Mutating an antibody Fv against the phosphocarrier protein HPr

The target is HPr from Bacillota, a small phosphocarrier protein of bacterial sugar uptake. The site covers part of its beta sheet, adjoining loops and a short helix.

Target sequence: MITTTVTLIFPEGMHARPASELVKLAGKFNSEIRIGQNGKFANAKSILGLMSLGIAGGTPITIECDGQDETEAMEKVSRFLTETA

Starting Fv: VH: EVQLQESGPSLVKPSQTLSLTCSVTGDSVTNGYWSWIRKFPGNKLEYMGYINYGGSTNYHPSLKSRISITRDTSKNQYYLQLNSVTTEDTATYYCARLRRGYWGQGTSVTVSS VL: DIVLTQSPATLSVTPGDSVSLSCRASQSVDIDLHWYQQKSHESPRLLIKYTEQLHSGIPSRFSGSGSGTDFTLSINSVETEDFGMYFCQQDFLGRDTFGGGTKLEIK

In silico complex, binder last:
């Protein structure tokens, strides 16, 4: 497992559009991918989980990747969460 | 290969504290989520809680007043402590790395006077 | 707490039969539902993670389906080594619970 903390770029937080795009991206990887803060974590492949987090834009978010492709998964997910579209 | 091994007493008296050790080889206890699960007579499983890579814990609400999960990273071990046990705590206790599918062999604990 | 209700409690079958085991959640867990097998005198074994993802080394006769509140573990052509207990487990938002189990036994 590898972990990192980044600042969430999306001003609306983890709402429908960013969550839908993250689910699609996360689905390309075999690794378990979770994101969250303050002990509340959601599966990045779960649209309902992501939208239920209540994470505000511009706040620190922790990314967890655990699996054979965890390094590539972390690279792609962290870029998505921190780079403008 | 990752291996987990539970150890501790097989018999504990009511009102005492149950203390178990999980010894981990093949990976670090600072790498991921490390859980305790128990199986009651009658084949019912209960998730008890975890300790994660950062040392943060999360406990099942029904146990929150009595449970403590800790670790010693230098020994690559993590621990279960369950206070004020009763006969209802009689179970087989497992340590596990759940989403990786790694489980210890289990250790049977009987709570009896 | 999210309650997982497994049915039936016991399922008696002949080797070669195909079977389905049910797990129902008291509220949506989206896809965060996993399946374990436990044979007599063994530790639990992860079969399926995230509803349908077969764990490494698990035979392809096992499959999972469902979403939200209703989930199924299917075994196509049960083999003699498949008899034992089956448990569903969810970890939606990091809150883990287990179902009550289904015993798969020889008829």

All structures and effects here are computed, and none has been confirmed by experiment. Numbering is sequential along each chain, not Kabat. Antibody residues are labelled heavy-chain or light-chain, and the rest belong to HPr. Each mutant is built from and compared with the incumbent, the best design so far.

1. When heavy-chain N31E and light-chain D30F and Y50N are introduced, predicted binding is weakened. Light-chain Asp30 hydrogen-bonds to Ser46 and the Ile47 and Leu48 backbone, as suits a carboxylate at a helix start. Phe cannot, and light-chain Phe92 also loses Leu48 and Gly49. Heavy-chain Glu31 drops the bond to the Met1 backbone, while light-chain Asn50 bonds to Glu32 and Asn43. No single mutation can be blamed.

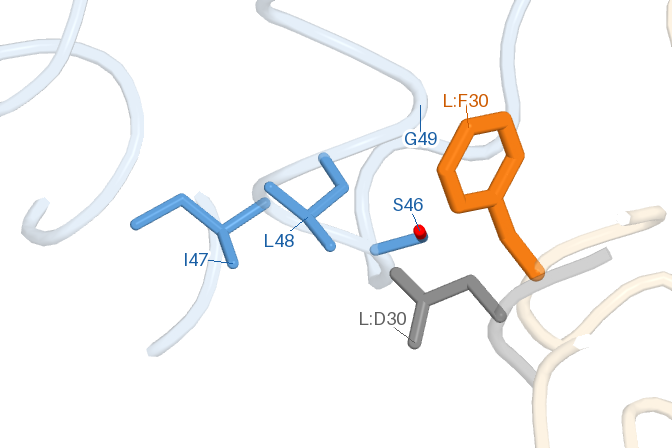
Light-chain D30F with Ser46, Ile47, Leu48 and Gly49, showing the old side chain in gray, the new in orange and HPr in blue. Throughout, dashed lines are the polar contacts of just the one model drawn; the description keeps to bonds found in a majority of the models.

2. Engineered into the incumbent, heavy-chain Y33E and R97E with light-chain Y50D greatly loosen modelled binding. The original residues engage Glu64, Asp66 and Glu32, respectively, so the new acids probably repel their former partners. The Fv adopts another pose, where light-chain Asp50 pairs with Lys76.

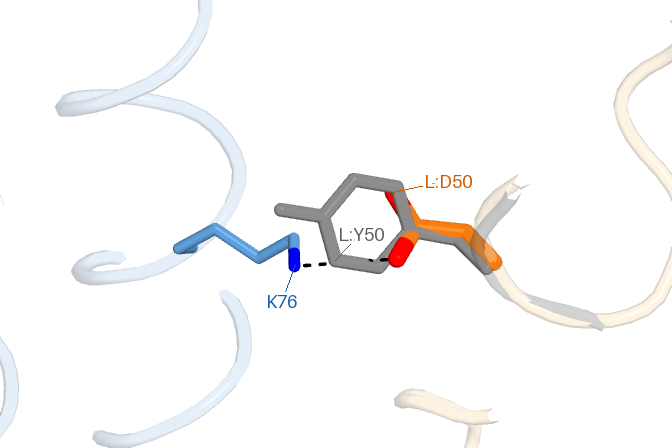
Light-chain Y50D and Lys76, with the old binder laid onto the new pose.

3. The likely effect of heavy-chain Y33R and Y53V with light-chain D30G is that binding gets neither stronger nor weaker. Heavy-chain Arg33 forms a salt bridge with Glu64 but crowds the positive Arg34. Heavy-chain Val53 keeps Met1 and Thr3 while losing Glu64, which heavy-chain Asn52 picks up. Light-chain Gly30 gives up the helix hydrogen bonds. Gains and losses may cancel, and the starting design stays.

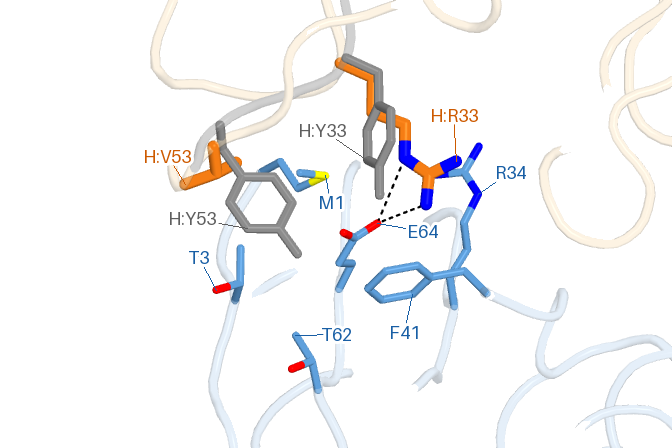
Heavy-chain Y33R and Y53V with Met1, Thr3, Arg34 and Glu64.

4. Due to light-chain F92Y, the predicted interaction is severely undermined. In CDR-L3, Phe rests against Leu48 and Gly49. Tyr bonds to the Gly49 backbone but leaves Leu48, and light-chain Asp30 loses its bond to the Leu48 backbone. This nonpolar patch apparently accommodates even one added hydroxyl poorly.

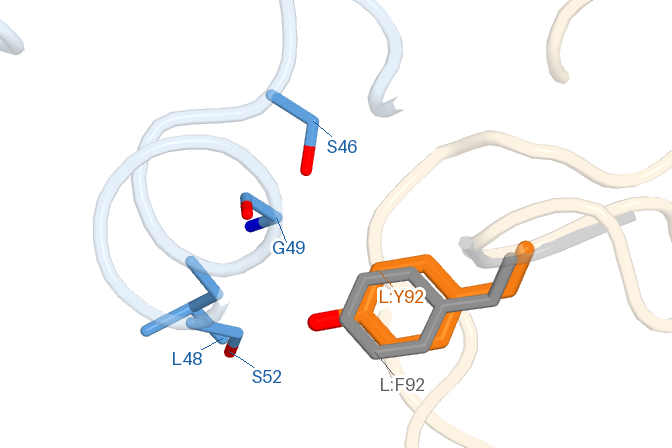
Light-chain F92Y with Ser46, Leu48, Gly49 and Ser52.

5. Next is the mutant with heavy-chain G54R and N58A and light-chain G94N, whose computed binding is stronger than the incumbent's. Heavy-chain Arg54 reaches Thr5, where Gly made no contact, while heavy-chain position 58 stays clear of HPr. Light-chain Asn94 lies against Phe41, which Gly only grazed, and bonds to it backbone to backbone. Light-chain Tyr50 and Asp91 also engage Arg34. All three mutations are carried forward, though this mutant cannot apportion the credit.

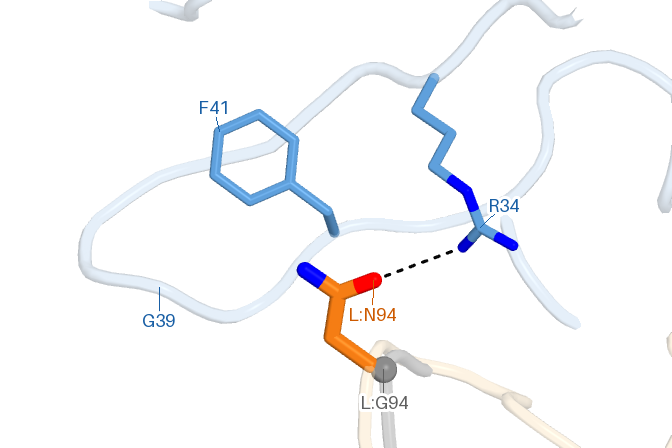
Light-chain G94N with Arg34, Gly39 and Phe41.

6. When heavy-chain N31L, Y33H and R99E are introduced, predicted binding is weakened. Heavy-chain Leu31 cannot bond to the Met1 backbone, while heavy-chain His33 bonds to Arg34 and Glu64. Heavy-chain Glu99 removes a positive charge beside Arg34 but makes little contact, perhaps because Glu32 and Asp66 are also near. Light-chain Tyr50 loses Arg34 too.

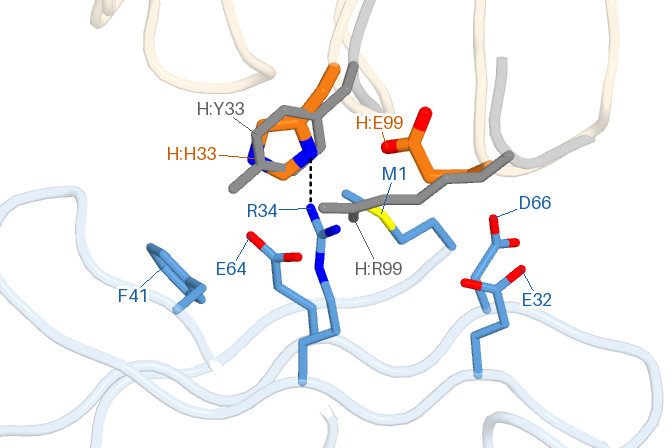
Heavy-chain R99E and Y33H with Glu32, Arg34, Glu64 and Asp66.

7. Engineered into the incumbent, light-chain Y50E preserves modelled binding. This CDR-L2 position trades hydrogen bonds with Glu32 and Arg34 for one with Asn43 and a salt bridge with Lys45. Heavy-chain Arg99 takes over Glu32, and light-chain Asn94 loses its backbone bond. The mixed charges here seem to offer alternative partners. The incumbent keeps Tyr.

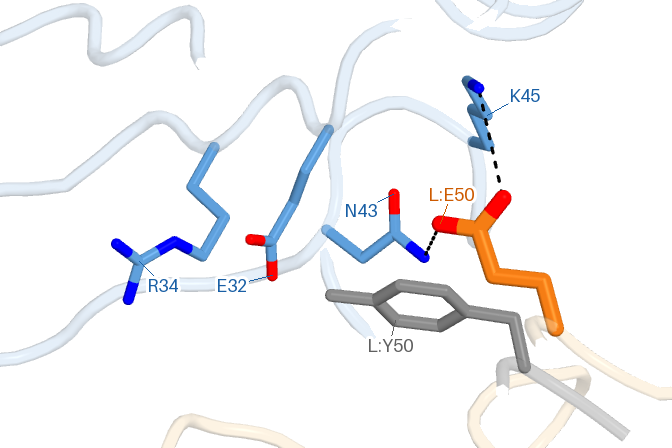
Light-chain Y50E with Glu32, Arg34, Asn43 and Lys45.

8. The likely effect of light-chain Q53K is that binding gets stronger. The CDR-L2 Gln has no lasting contact, and Lys sits near Lys45, which should repel it, while light-chain Leu93 loses Ser52. These contacts do not explain the gain. The mutation is carried forward.

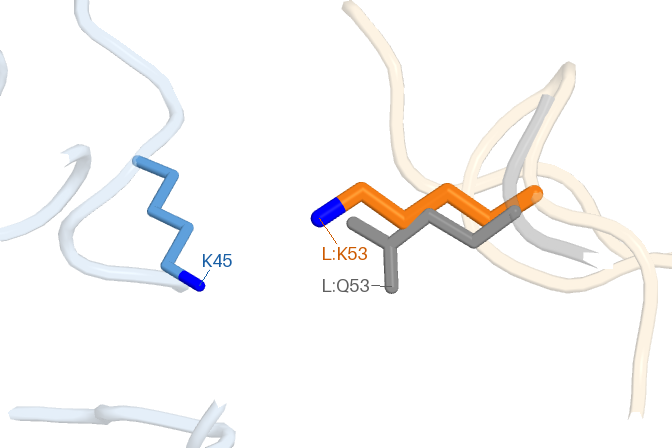
Light-chain Q53K with Lys45.

9. With heavy-chain R97K, the predicted interaction is undisturbed. Lys, shorter than Arg, loses the salt bridge from CDR-H3 to Asp66, but heavy-chain Arg99 gains one with Glu64. Neighbouring arginines may be covering this acidic patch. The mutation is not kept.

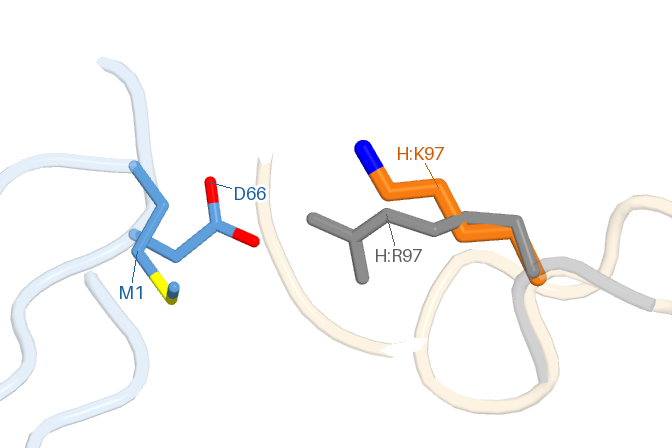
Heavy-chain R97K with Met1 and Asp66.

10. Here the mutant is light-chain D96Y, and its computed binding is stronger than the incumbent's. Neither residue holds a contact with HPr, although light-chain Leu93 regains Ser52. The effect may be indirect, through the shape of CDR-L3 or the removal of a negative charge. This mutant becomes the incumbent.

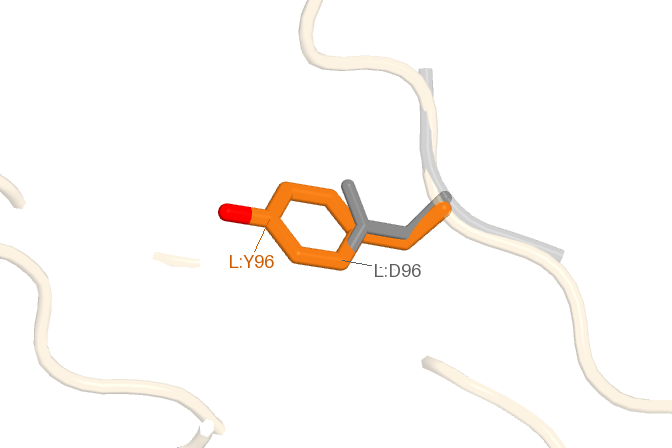
Light-chain D96Y, with no HPr residue close enough to be drawn.

11. When heavy-chain N31Q is introduced, predicted binding is essentially unchanged. The longer amide in CDR-H1 loses the hydrogen bond to the Met1 backbone and only brushes that residue. The bond thus seems to matter little, which makes it an unlikely cause of the losses in mutants 1 and 6. Asn stays.

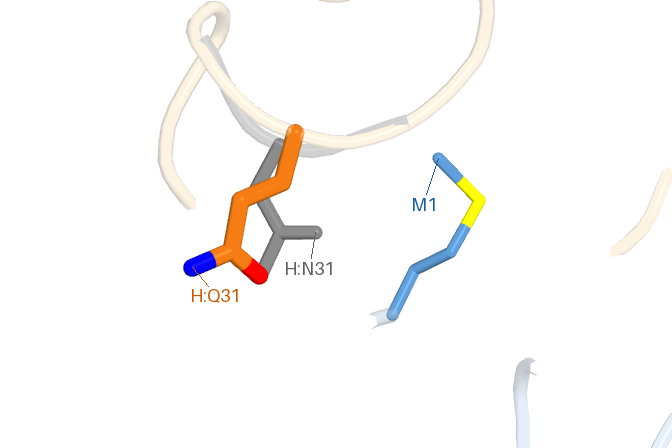
Heavy-chain N31Q with Met1.

12. Engineered into the incumbent, heavy-chain R97K and R99E with light-chain F92H greatly loosen modelled binding. Heavy-chain Lys97 loses the Asp66 salt bridge, while heavy-chain Glu99 gains one with Arg34. Light-chain His92 leaves Leu48 and merely skims Ser46 and Gly49. Since R97K alone is tolerated and F92Y alone is costly, F92H is a natural suspect, but R99E may contribute.

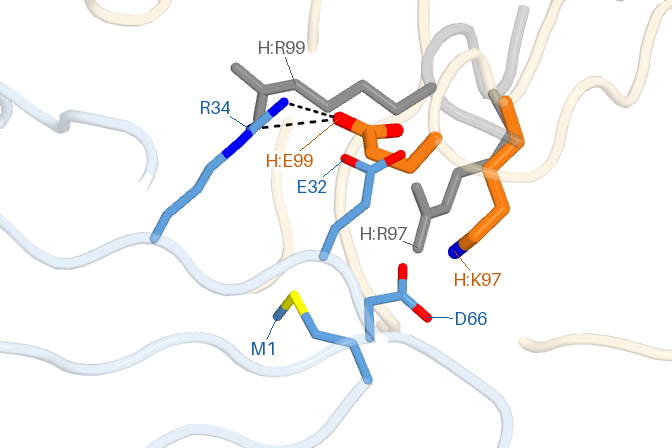
Heavy-chain R99E and R97K with Glu32, Arg34 and Asp66.

13. The likely effect of heavy-chain R54Q is that binding gets neither stronger nor weaker. In CDR-H2, Arg now hydrogen-bonds to Thr5 and Thr62, whereas Gln hardly reaches Thr62. Those bonds appear dispensable, so they probably do not account for the gain in mutant 5. Arg stays.

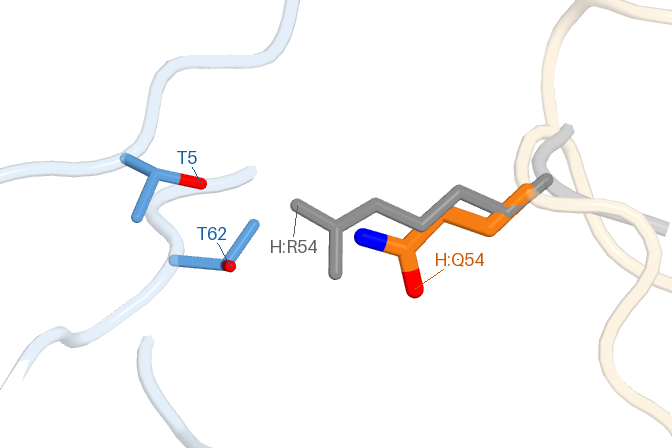
Heavy-chain R54Q with Thr5 and Thr62.

14. Due to the light-chain reversion N94G, the predicted interaction is undermined. Gly keeps the backbone bond to Phe41 but no longer packs against it, and new salt bridges from heavy-chain Arg99 to Glu32 and Glu64 do not compensate. This isolates a contribution from Asn, plausibly through packing or a steadier loop, and it stays.

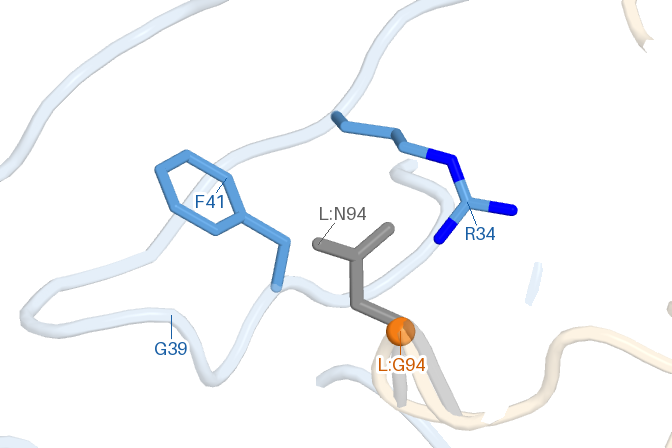
Light-chain N94G with Arg34, Gly39 and Phe41.

15. This mutant combines heavy-chain R99K with light-chain F92N and L93Y, and its computed binding is far weaker than the incumbent's. Heavy-chain Lys99 pairs with Glu32, but light-chain Asn92 loses touch with HPr. Light-chain Tyr93 bonds to Ser52 while abandoning Lys40 and Ala42, and light-chain Asp30 loses Leu48. Disrupted packing around the helix is the probable cause, though no mutation is isolated.

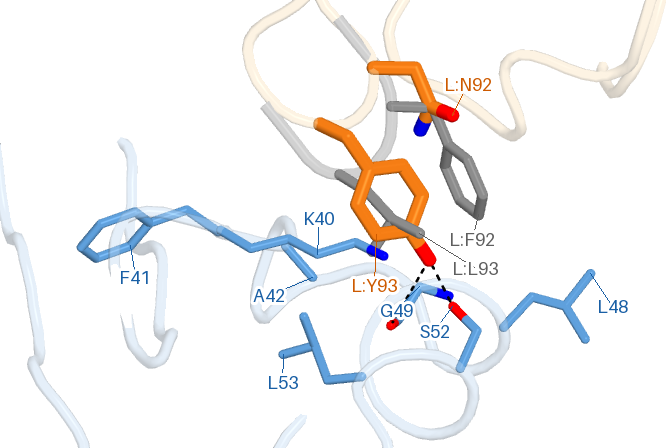
Light-chain L93Y and F92N with Lys40, Ala42, Leu48, Gly49 and Ser52.

The best design overall is mutant 10, with heavy-chain G54R and N58A and light-chain Q53K, G94N and D96Y. Its predicted binding is far stronger than the starting design's, and the interface is modelled with confidence. In that model, light-chain Lys53 bonds to the Asn30 backbone, a possible reason for its benefit.

Final Fv: VH: EVQLQESGPSLVKPSQTLSLTCSVTGDSVTNGYWSWIRKFPGNKLEYMGYINYRGSTAYHPSLKSRISITRDTSKNQYYLQLNSVTTEDTATYYCARLRRGYWGQGTSVTVSS VL: DIVLTQSPATLSVTPGDSVSLSCRASQSVDIDLHWYQQKSHESPRLLIKYTEKLHSGIPSRFSGSGSGTDFTLSINSVETEDFGMYFCQQDFLNRYTFGGGTKLEIK

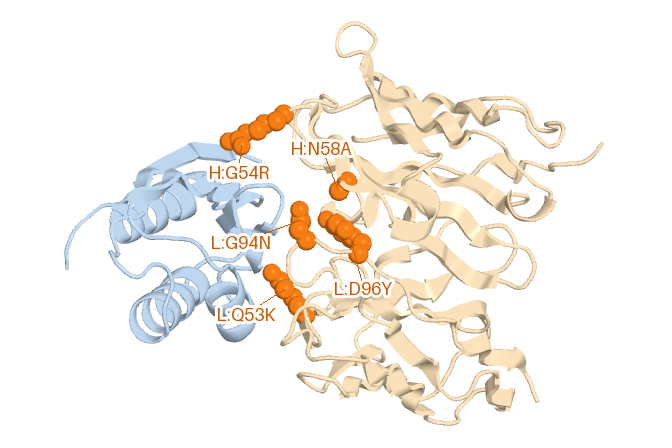
The whole final complex, with HPr in pale blue, the Fv in pale orange and side chains that differ from the start as orange spheres.

What does HPr want from a binder? The predictions favor a CDR-L3 that fits the helix and the strand beside it, above all with light-chain Phe92 against Leu48 and Gly49. Every mutant with a more polar residue there fares far worse. They also favor light-chain Asn94 over Gly against Phe41, plus light-chain Lys53 and Tyr96, whose roles are less clear. Nonpolar light-chain Leu93 and the hydrogen-bonding light-chain Asp30 complete this patch, though neither is tested alone.

Across the sheet, the favored design meets Glu64 with heavy-chain Tyr33 and Tyr53, Asp66 with heavy-chain Arg97 and Arg100, Glu32 with light-chain Lys49 and Tyr50, and Arg34 with light-chain Asp91. This polar side is more forgiving, with single substitutions tolerated at heavy-chain 31, 54 and 97 and light-chain 50. The predictions argue against facing the acidic patch with several acids at once, and against trading the packing at Leu48 for a hydrogen bond.